Designing a small binder for a YlxP-like protein

How does a helical binder hold on to a greasy patch of beta sheet edged with charged side chains? It must cover the nonpolar surface closely while leaving the polar groups with partners or access to water. That is the problem posed by this target, a YlxP-like protein from Myxococcota. All structures and binding effects here come from computation, not from measurement.

Target sequence: MVVGVCRIVLALPSVDSLKGKRSIVRRIVDRVRHKFNAAIAEVAEMDAHRRAVLGFAVVSNDARHANSMVDTIVSFVSSATEALVIDRSMEIVHLEDHFGGGLDAAIDRSYDEPGEDDDDGR

Starting binder, a 93-residue miniprotein: QHGEGAVRILRRDIRIFAGLFEYLLRHYRSGEPSEEFLDFLSAFVPEIKEEIAEEEYEEDNPEYAALKNNLLITLSILESLIDRMQERFARQQ

Predicted starting complex, target first:
Amino acid sequence: MVVGVCRIVLALPSVDSLKGKRSIVRRIVDRVRHKFNAAIAEVAEMDAHRRAVLGFAVVSNDARHANSMVDTIVSFVSSATEALVIDRSMEIVHLEDHFGGGLDAAIDRSYDEPGEDDDDGR
Amino acid sequence: QHGEGAVRILRRDIRIFAGLFEYLLRHYRSGEPSEEFLDFLSAFVPEIKEEIAEEEYEEDNPEYAALKNNLLITLSILESLIDRMQERFARQQ
């Protein structure tokens, strides 16, 4: 299982008020949330009327599918709205690639040096 | 937008943010994730929490209400973990 986390920067060249920006951003957020199965919100530059910074996250069985979901969302935003995607960055969080975790297991053992003071002596 | 869709969205979000919580716990001691990723999450998680709190699709549905409450608690715990991890970076000055 993986979680893909993506940050995109939008230019809104035709927008001339914060009210106009909020309308466009709300439309994008609502469409992505319902149609593309992603958690999404505006995360920065709330006071800029010609820019928006959106964050979104997807969950998938594998990284290739997570990347495909992100690409599909970005393409939708670019083609279906007045916004221009001018930057993006992505992080993939892998849970299944940490199988074995030999280092993690060693850390757990050394970190949890038990006082063994479970007072439950009963 | 019926009860099935709203419940499915909440279950998806629980999986996402529970996954991020487990990831951050695993890397809490290793100095990962990066400060930049934590800064992003510190903005992202509260905004998602606000979006979820404002949703009222199926407030009279007990399953929806329970999942919404579970998600809001998960997001609050995740915020607390992010804050603790960011405090570590601040103390490195």

The binder meets the target with its first two helices and the loop that follows them. Each trial makes one mutation in the best design so far and is compared with that design. A mutation is carried forward only where stated.

Trial 1. How does the Y23I variant fare against the target? Prediction: far worse. In the binder's first helix, Y23 rests against target V93. With isoleucine there, no reliable bound arrangement emerges, so new contacts cannot be described. Isoleucine is still hydrophobic, but may lack the reach and flat face that the ring offers.

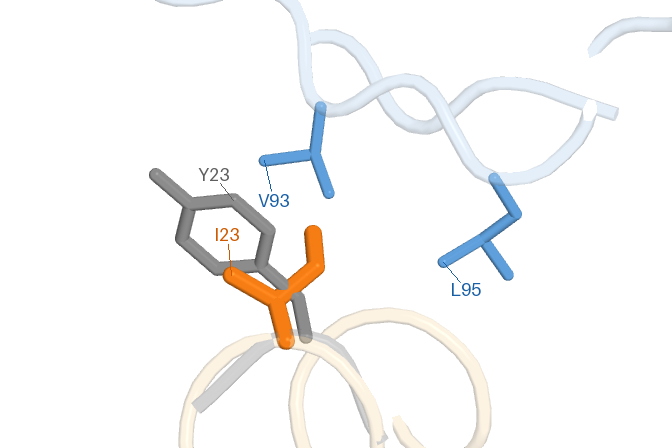
Y23I overlaid on the earlier pose near target V93 and L95, with the old side chain gray, the new one orange and target residues blue. In every panel, a dashed line is a polar contact in that particular model; some don't hold up in repeat predictions, and the text doesn't count them.

Trial 2. Up, down or flat: binding after F21Y? Prediction: up. The mutation adds a hydroxyl to a ring in the first helix, and neither ring makes lasting contact with the target. Binder R15 gains packing on target V59, but any link to the hydroxyl is unclear. F21Y is carried forward into the new best design so far.

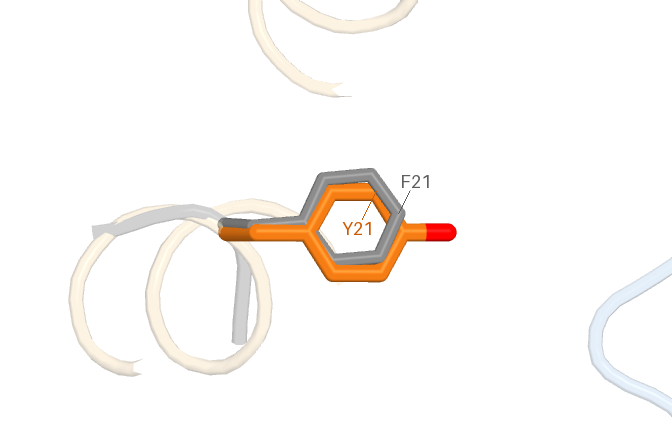
F21Y, with no target residue near enough to draw.

Trial 3. What does Y23I do to affinity with F21Y in place? Prediction: it lowers it sharply. Isoleucine keeps the tyrosine's contact with target V93 and adds L95. Contacts shift elsewhere, however: binder R15 leaves target V59, and binder I16 leaves target V58. The smaller side chain may change how the whole helix sits.

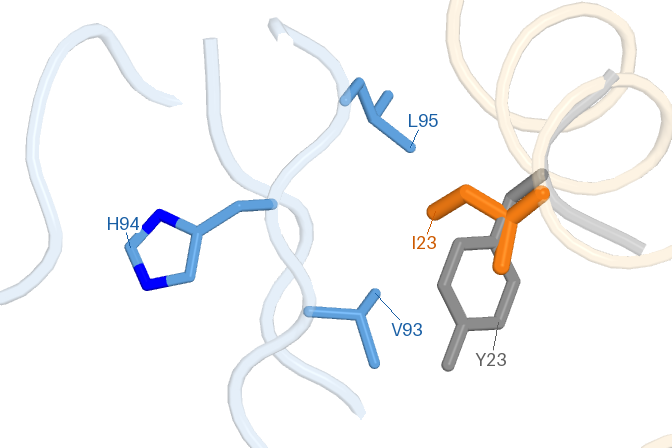
Y23I with target V93, H94 and L95.

Trial 4. Is the D13Q variant a stronger or weaker binder? Prediction: weaker. D13, in the first helix, forms a salt bridge with target R33. Neutral glutamine lies against target A39 instead, and the binder shifts. Binder E51 picks up R33, but binder R12 loses hydrogen bonds to the target's R33 backbone and N37. The negative charge seems to help organize this polar cluster.

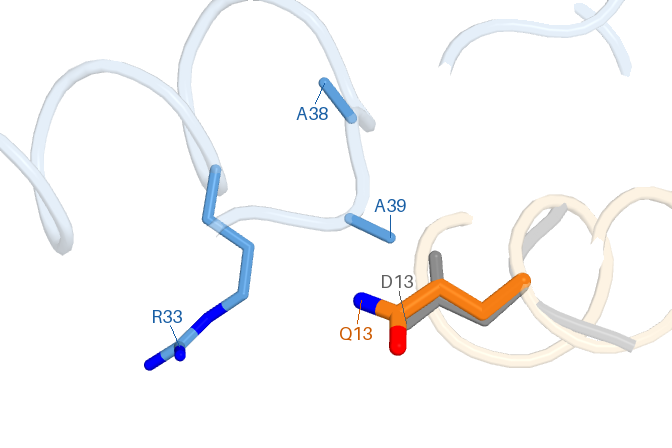
D13Q with target R33, A38 and A39.

Trial 5. How does I48L compare with the best design so far? Prediction: it fares much worse. From the second helix, I48 covers target A39, I40 and A41, whereas leucine retains only A39. Binder R12 also loses hydrogen bonds to the backbone of target R33 and A38. These side chains are the same size but branch differently, so shape is the likely cause.

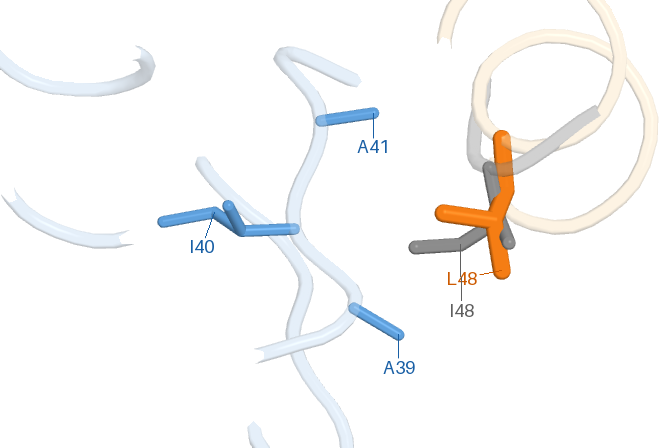
I48L with target A39, I40 and A41.

Trial 6. Does binding go up, go down or stay flat after E55A? Prediction: it goes down. E55, in the binder's loop, pairs with the positive charge of target R33. Alanine is short and uncharged and keeps no regular contact, which plausibly explains the decline. The hydrogen bond from binder Y57 to target H34 also disappears.

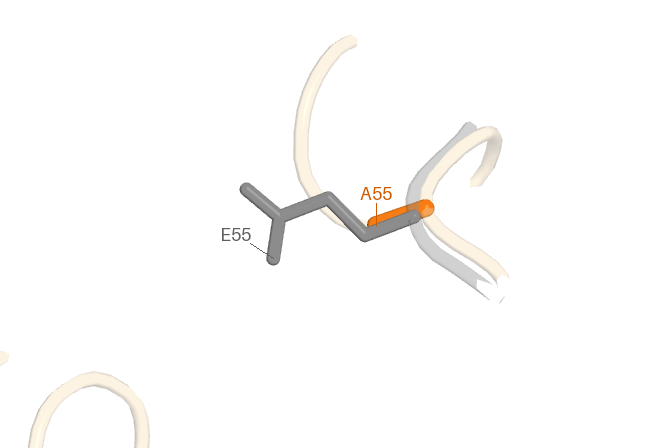
E55A, with no target residue near enough to draw.

Trial 7. What does I52D do to affinity? Prediction: it lowers it greatly. I52, late in the second helix, only grazes target R33, and the aspartate variant has no dependable bound pose. So light a contact does not explain the loss. Aspartate favors helices poorly and is costly to bury, so the binder's own structure may suffer.

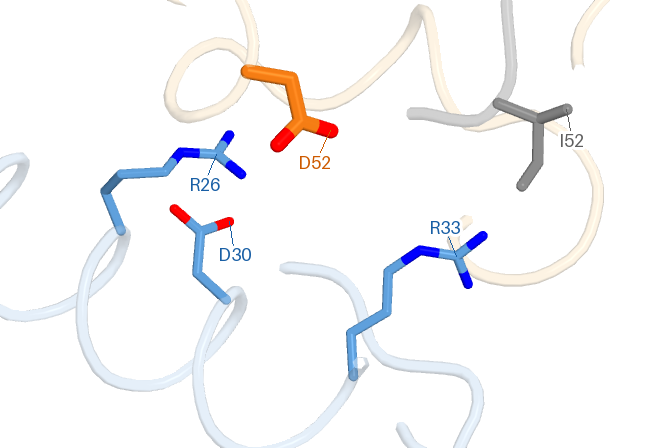
I52D overlaid on the earlier pose near target R26, D30 and R33.

Trial 8. Is E51T stronger or weaker than the best design so far? Prediction: neither, it is about on par. Glutamate in the second helix forms a salt bridge with target R26, while threonine gives that up and just brushes target R33. A charge pair exposed to water often contributes little, which may be the case here.

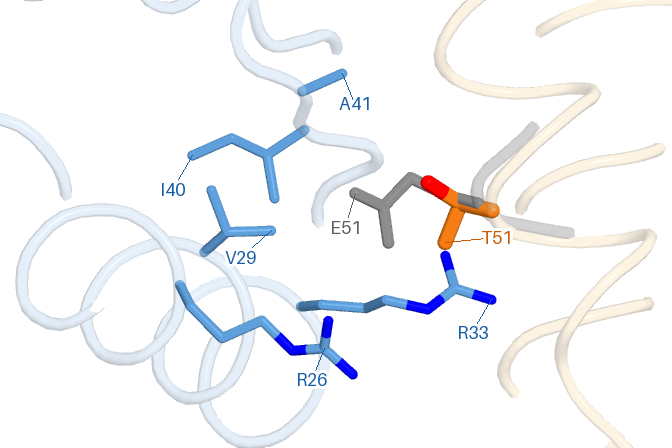
E51T with target R26, V29, R33, I40 and A41.

Trial 9. How does the I16W variant fare? Prediction: far worse. I16, in the first helix, sits against the target strand at A57, V58 and V59. With tryptophan, no convincing complex is found. Its large, rigid rings probably cannot fit the space that isoleucine fills.

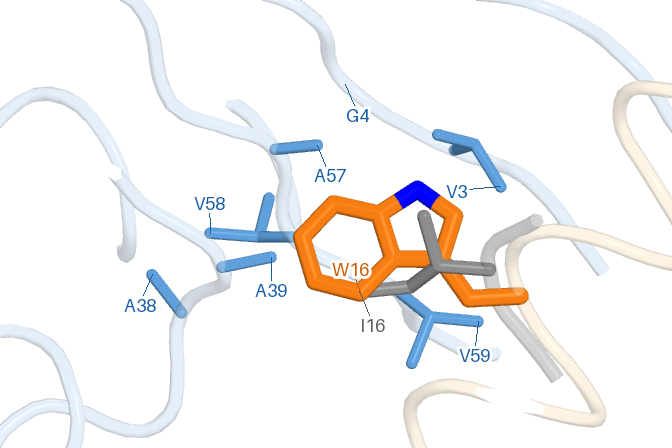
I16W overlaid on the earlier pose near target V3, A39, A57, V58 and V59.

Trial 10. Up, down or flat: binding after E56T? Prediction: flat. Neither side chain at this loop position holds on to the target. The hydrogen bond from binder Y57 to target H34 is lost, as is a salt bridge from binder R26 to target E96, suggesting that both are dispensable.

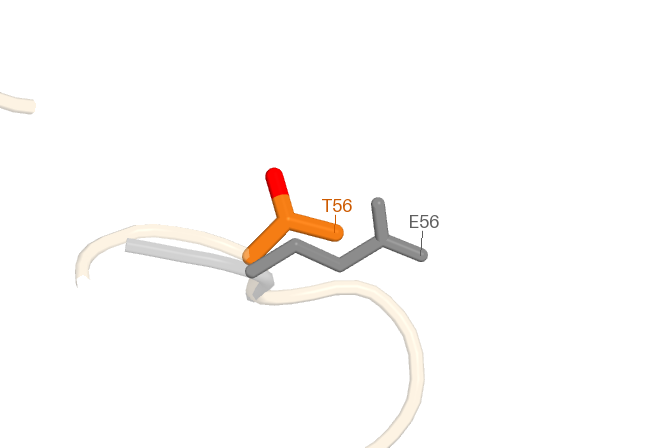
E56T, with no target residue near enough to draw.

Trial 11. What does E55G do to affinity? Prediction: it lowers it. Glycine, like alanine, cannot replace the loop's salt bridge to target R33. Binder R15 and Y57 also let go of target V59 and H34, respectively. Since E56T loses that Y57 bond without an evident cost, the missing charge is the likelier cause in both E55 variants.

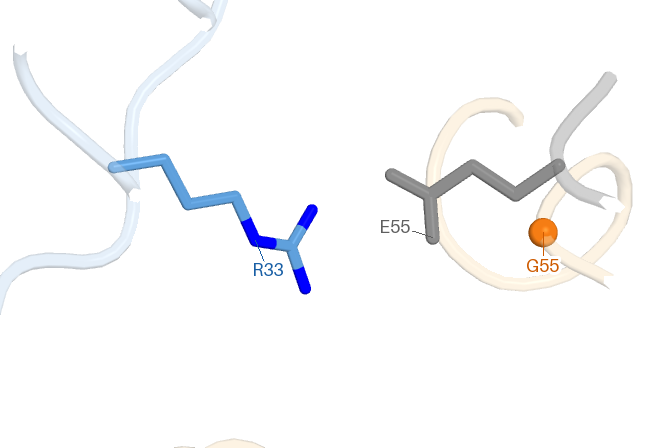
E55G with target R33.

Trial 12. Is the D13L variant stronger or weaker? Prediction: much weaker. Leucine trades the salt bridge with target R33 for packing on target A39, and binder R12 again loses its hydrogen bonds to the target's R33 backbone and N37. A new salt bridge from binder E36 to target R7 does not make up for this. Glutamine and leucine both lack the charge, and the nonpolar one appears to suit these surroundings less.

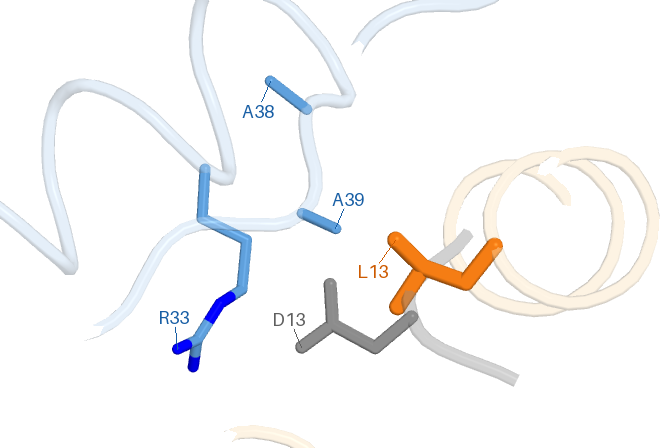
D13L with target R33, A38 and A39.

Trial 13. How does I48T fare against the best design so far? Prediction: worse. Isoleucine's packing across target A39, I40 and A41 shrinks to a light touch on A41, and the binder moves. Threonine branches like isoleucine but is smaller and polar. Together with I48L, this suggests that the position needs both the shape and the nonpolar bulk.

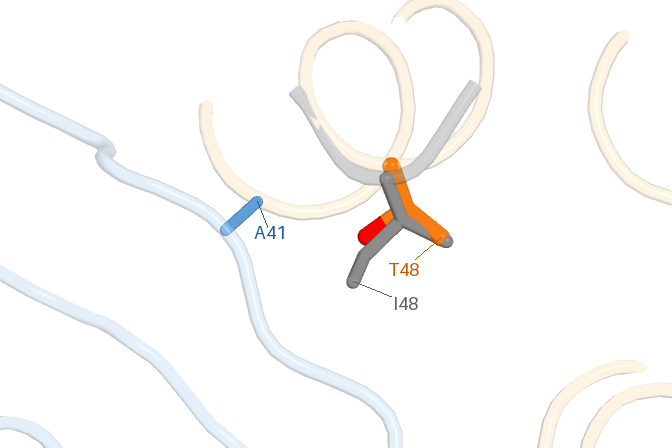
I48T with target A41.

Trial 14. Which way does binding move after F37I? Prediction: down. In the second helix, F37 spans target V5, E91 and V93. Isoleucine keeps E91 and V93 but misses V5, and the pose shifts, with binder E36 coming close to the like-charged target E91. The broad ring probably covers this part of the sheet better.

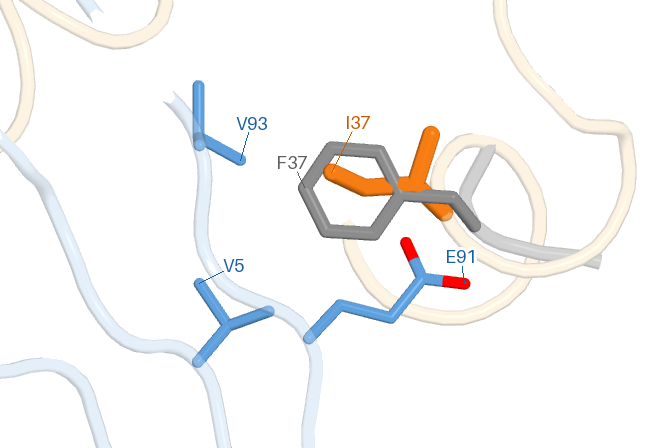
F37I with target V5, E91 and V93.

Trial 15. What does A43L do to affinity? Prediction: it raises it. At this position in the second helix, both alanine and leucine only skim target V43. Elsewhere, binder L20 gains packing on target V5 and binder R26 on target E96, while binder F44 leaves target I40. The benefit may come from a subtle reseating of the helices. A43L joins F21Y in the new best design so far.

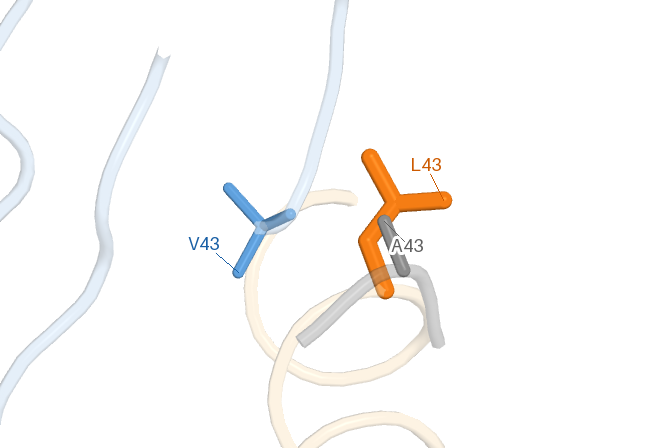
A43L with target V43.

Trial 16. Is the R8K variant stronger or weaker? Prediction: about the same. The swap preserves a positive charge in the first helix, and neither side chain engages the target consistently, so there is little to gain or lose.

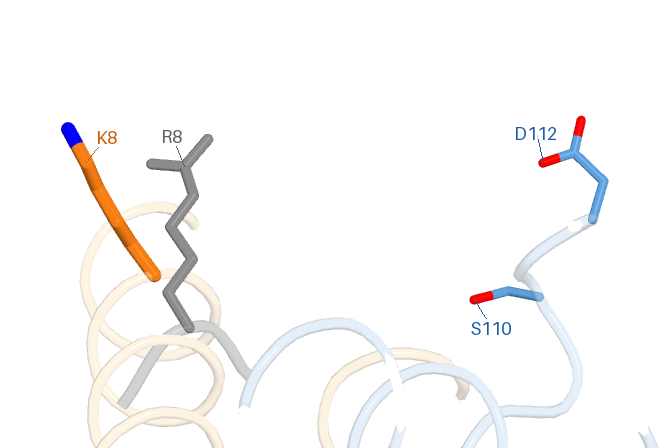
R8K with target S110 and D112.

Trial 17. How does Y23I fare when added to F21Y+A43L? Prediction: far worse. Where tyrosine meets target V93, isoleucine touches V3, V93 and L95. Yet binder L20 loses target V5 and V93, and binder R26 loses its packing on target E96. Isoleucine fares badly in every background tried, so its extra contacts seem a poor substitute for the way tyrosine seats the helix.

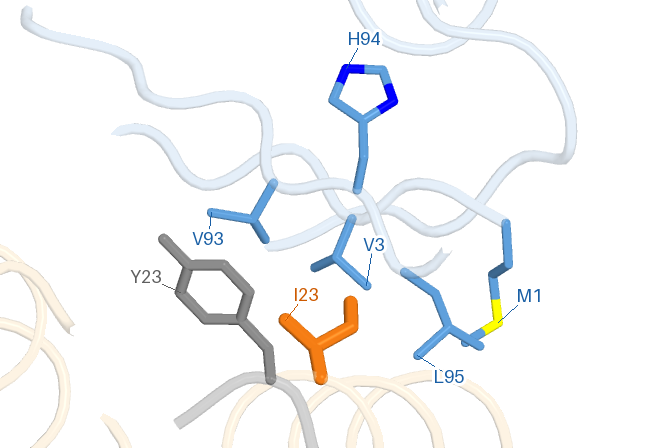
Y23I with target M1, V3, V93, H94 and L95.

Trial 18. Up, down or flat: binding after Q1S? Prediction: flat. This exchanges one polar residue for another at the binder's N-terminus, where neither has a stable contact with the target.

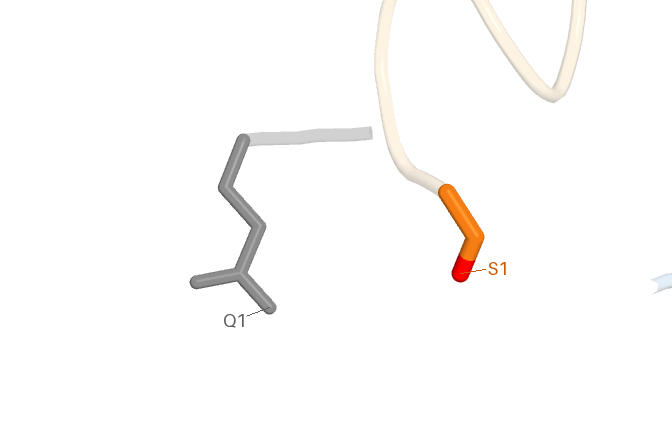
Q1S, with no target residue near enough to draw.

The best design overall is F21Y+A43L. Its modelled interface is confident, and it is predicted to bind far better than the starting design.

Final sequence: QHGEGAVRILRRDIRIFAGLYEYLLRHYRSGEPSEEFLDFLSLFVPEIKEEIAEEEYEEDNPEYAALKNNLLITLSILESLIDRMQERFARQQ

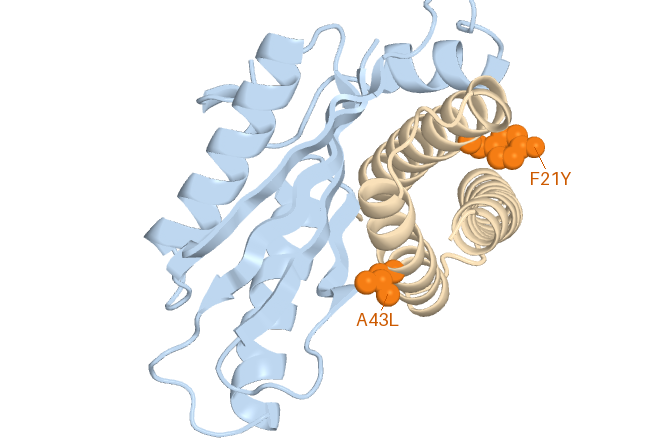
The final complex, with the target pale blue, the binder pale orange and the changed side chains, Y21 and L43, as orange spheres.

What does this target want from a binder? The predictions favor closely fitted hydrophobic side chains across its sheet: isoleucine at binder position 16 against target A57 to V59, isoleucine at 48 against target A39 to A41, and aromatic rings at 23 and 37 near target V93. Binder F17, L20, F40 and F44 complete this surface in the model, though no trial changes them. At the polar edge, the predictions favor acidic residues at binder positions 13 and 55 to pair with target R33, alongside the hydrogen bonds of binder R12. They also favor tyrosine at 21 and leucine at 43, apparently for indirect reasons, while binder positions 1, 8, 51 and 56 tolerate the changes tried.

The changes to avoid, by these predictions, are tryptophan at 16, isoleucine in place of the rings at 23 and 37, leucine or threonine at 48, aspartate at 52, and removal of the negative charge at 13 or 55.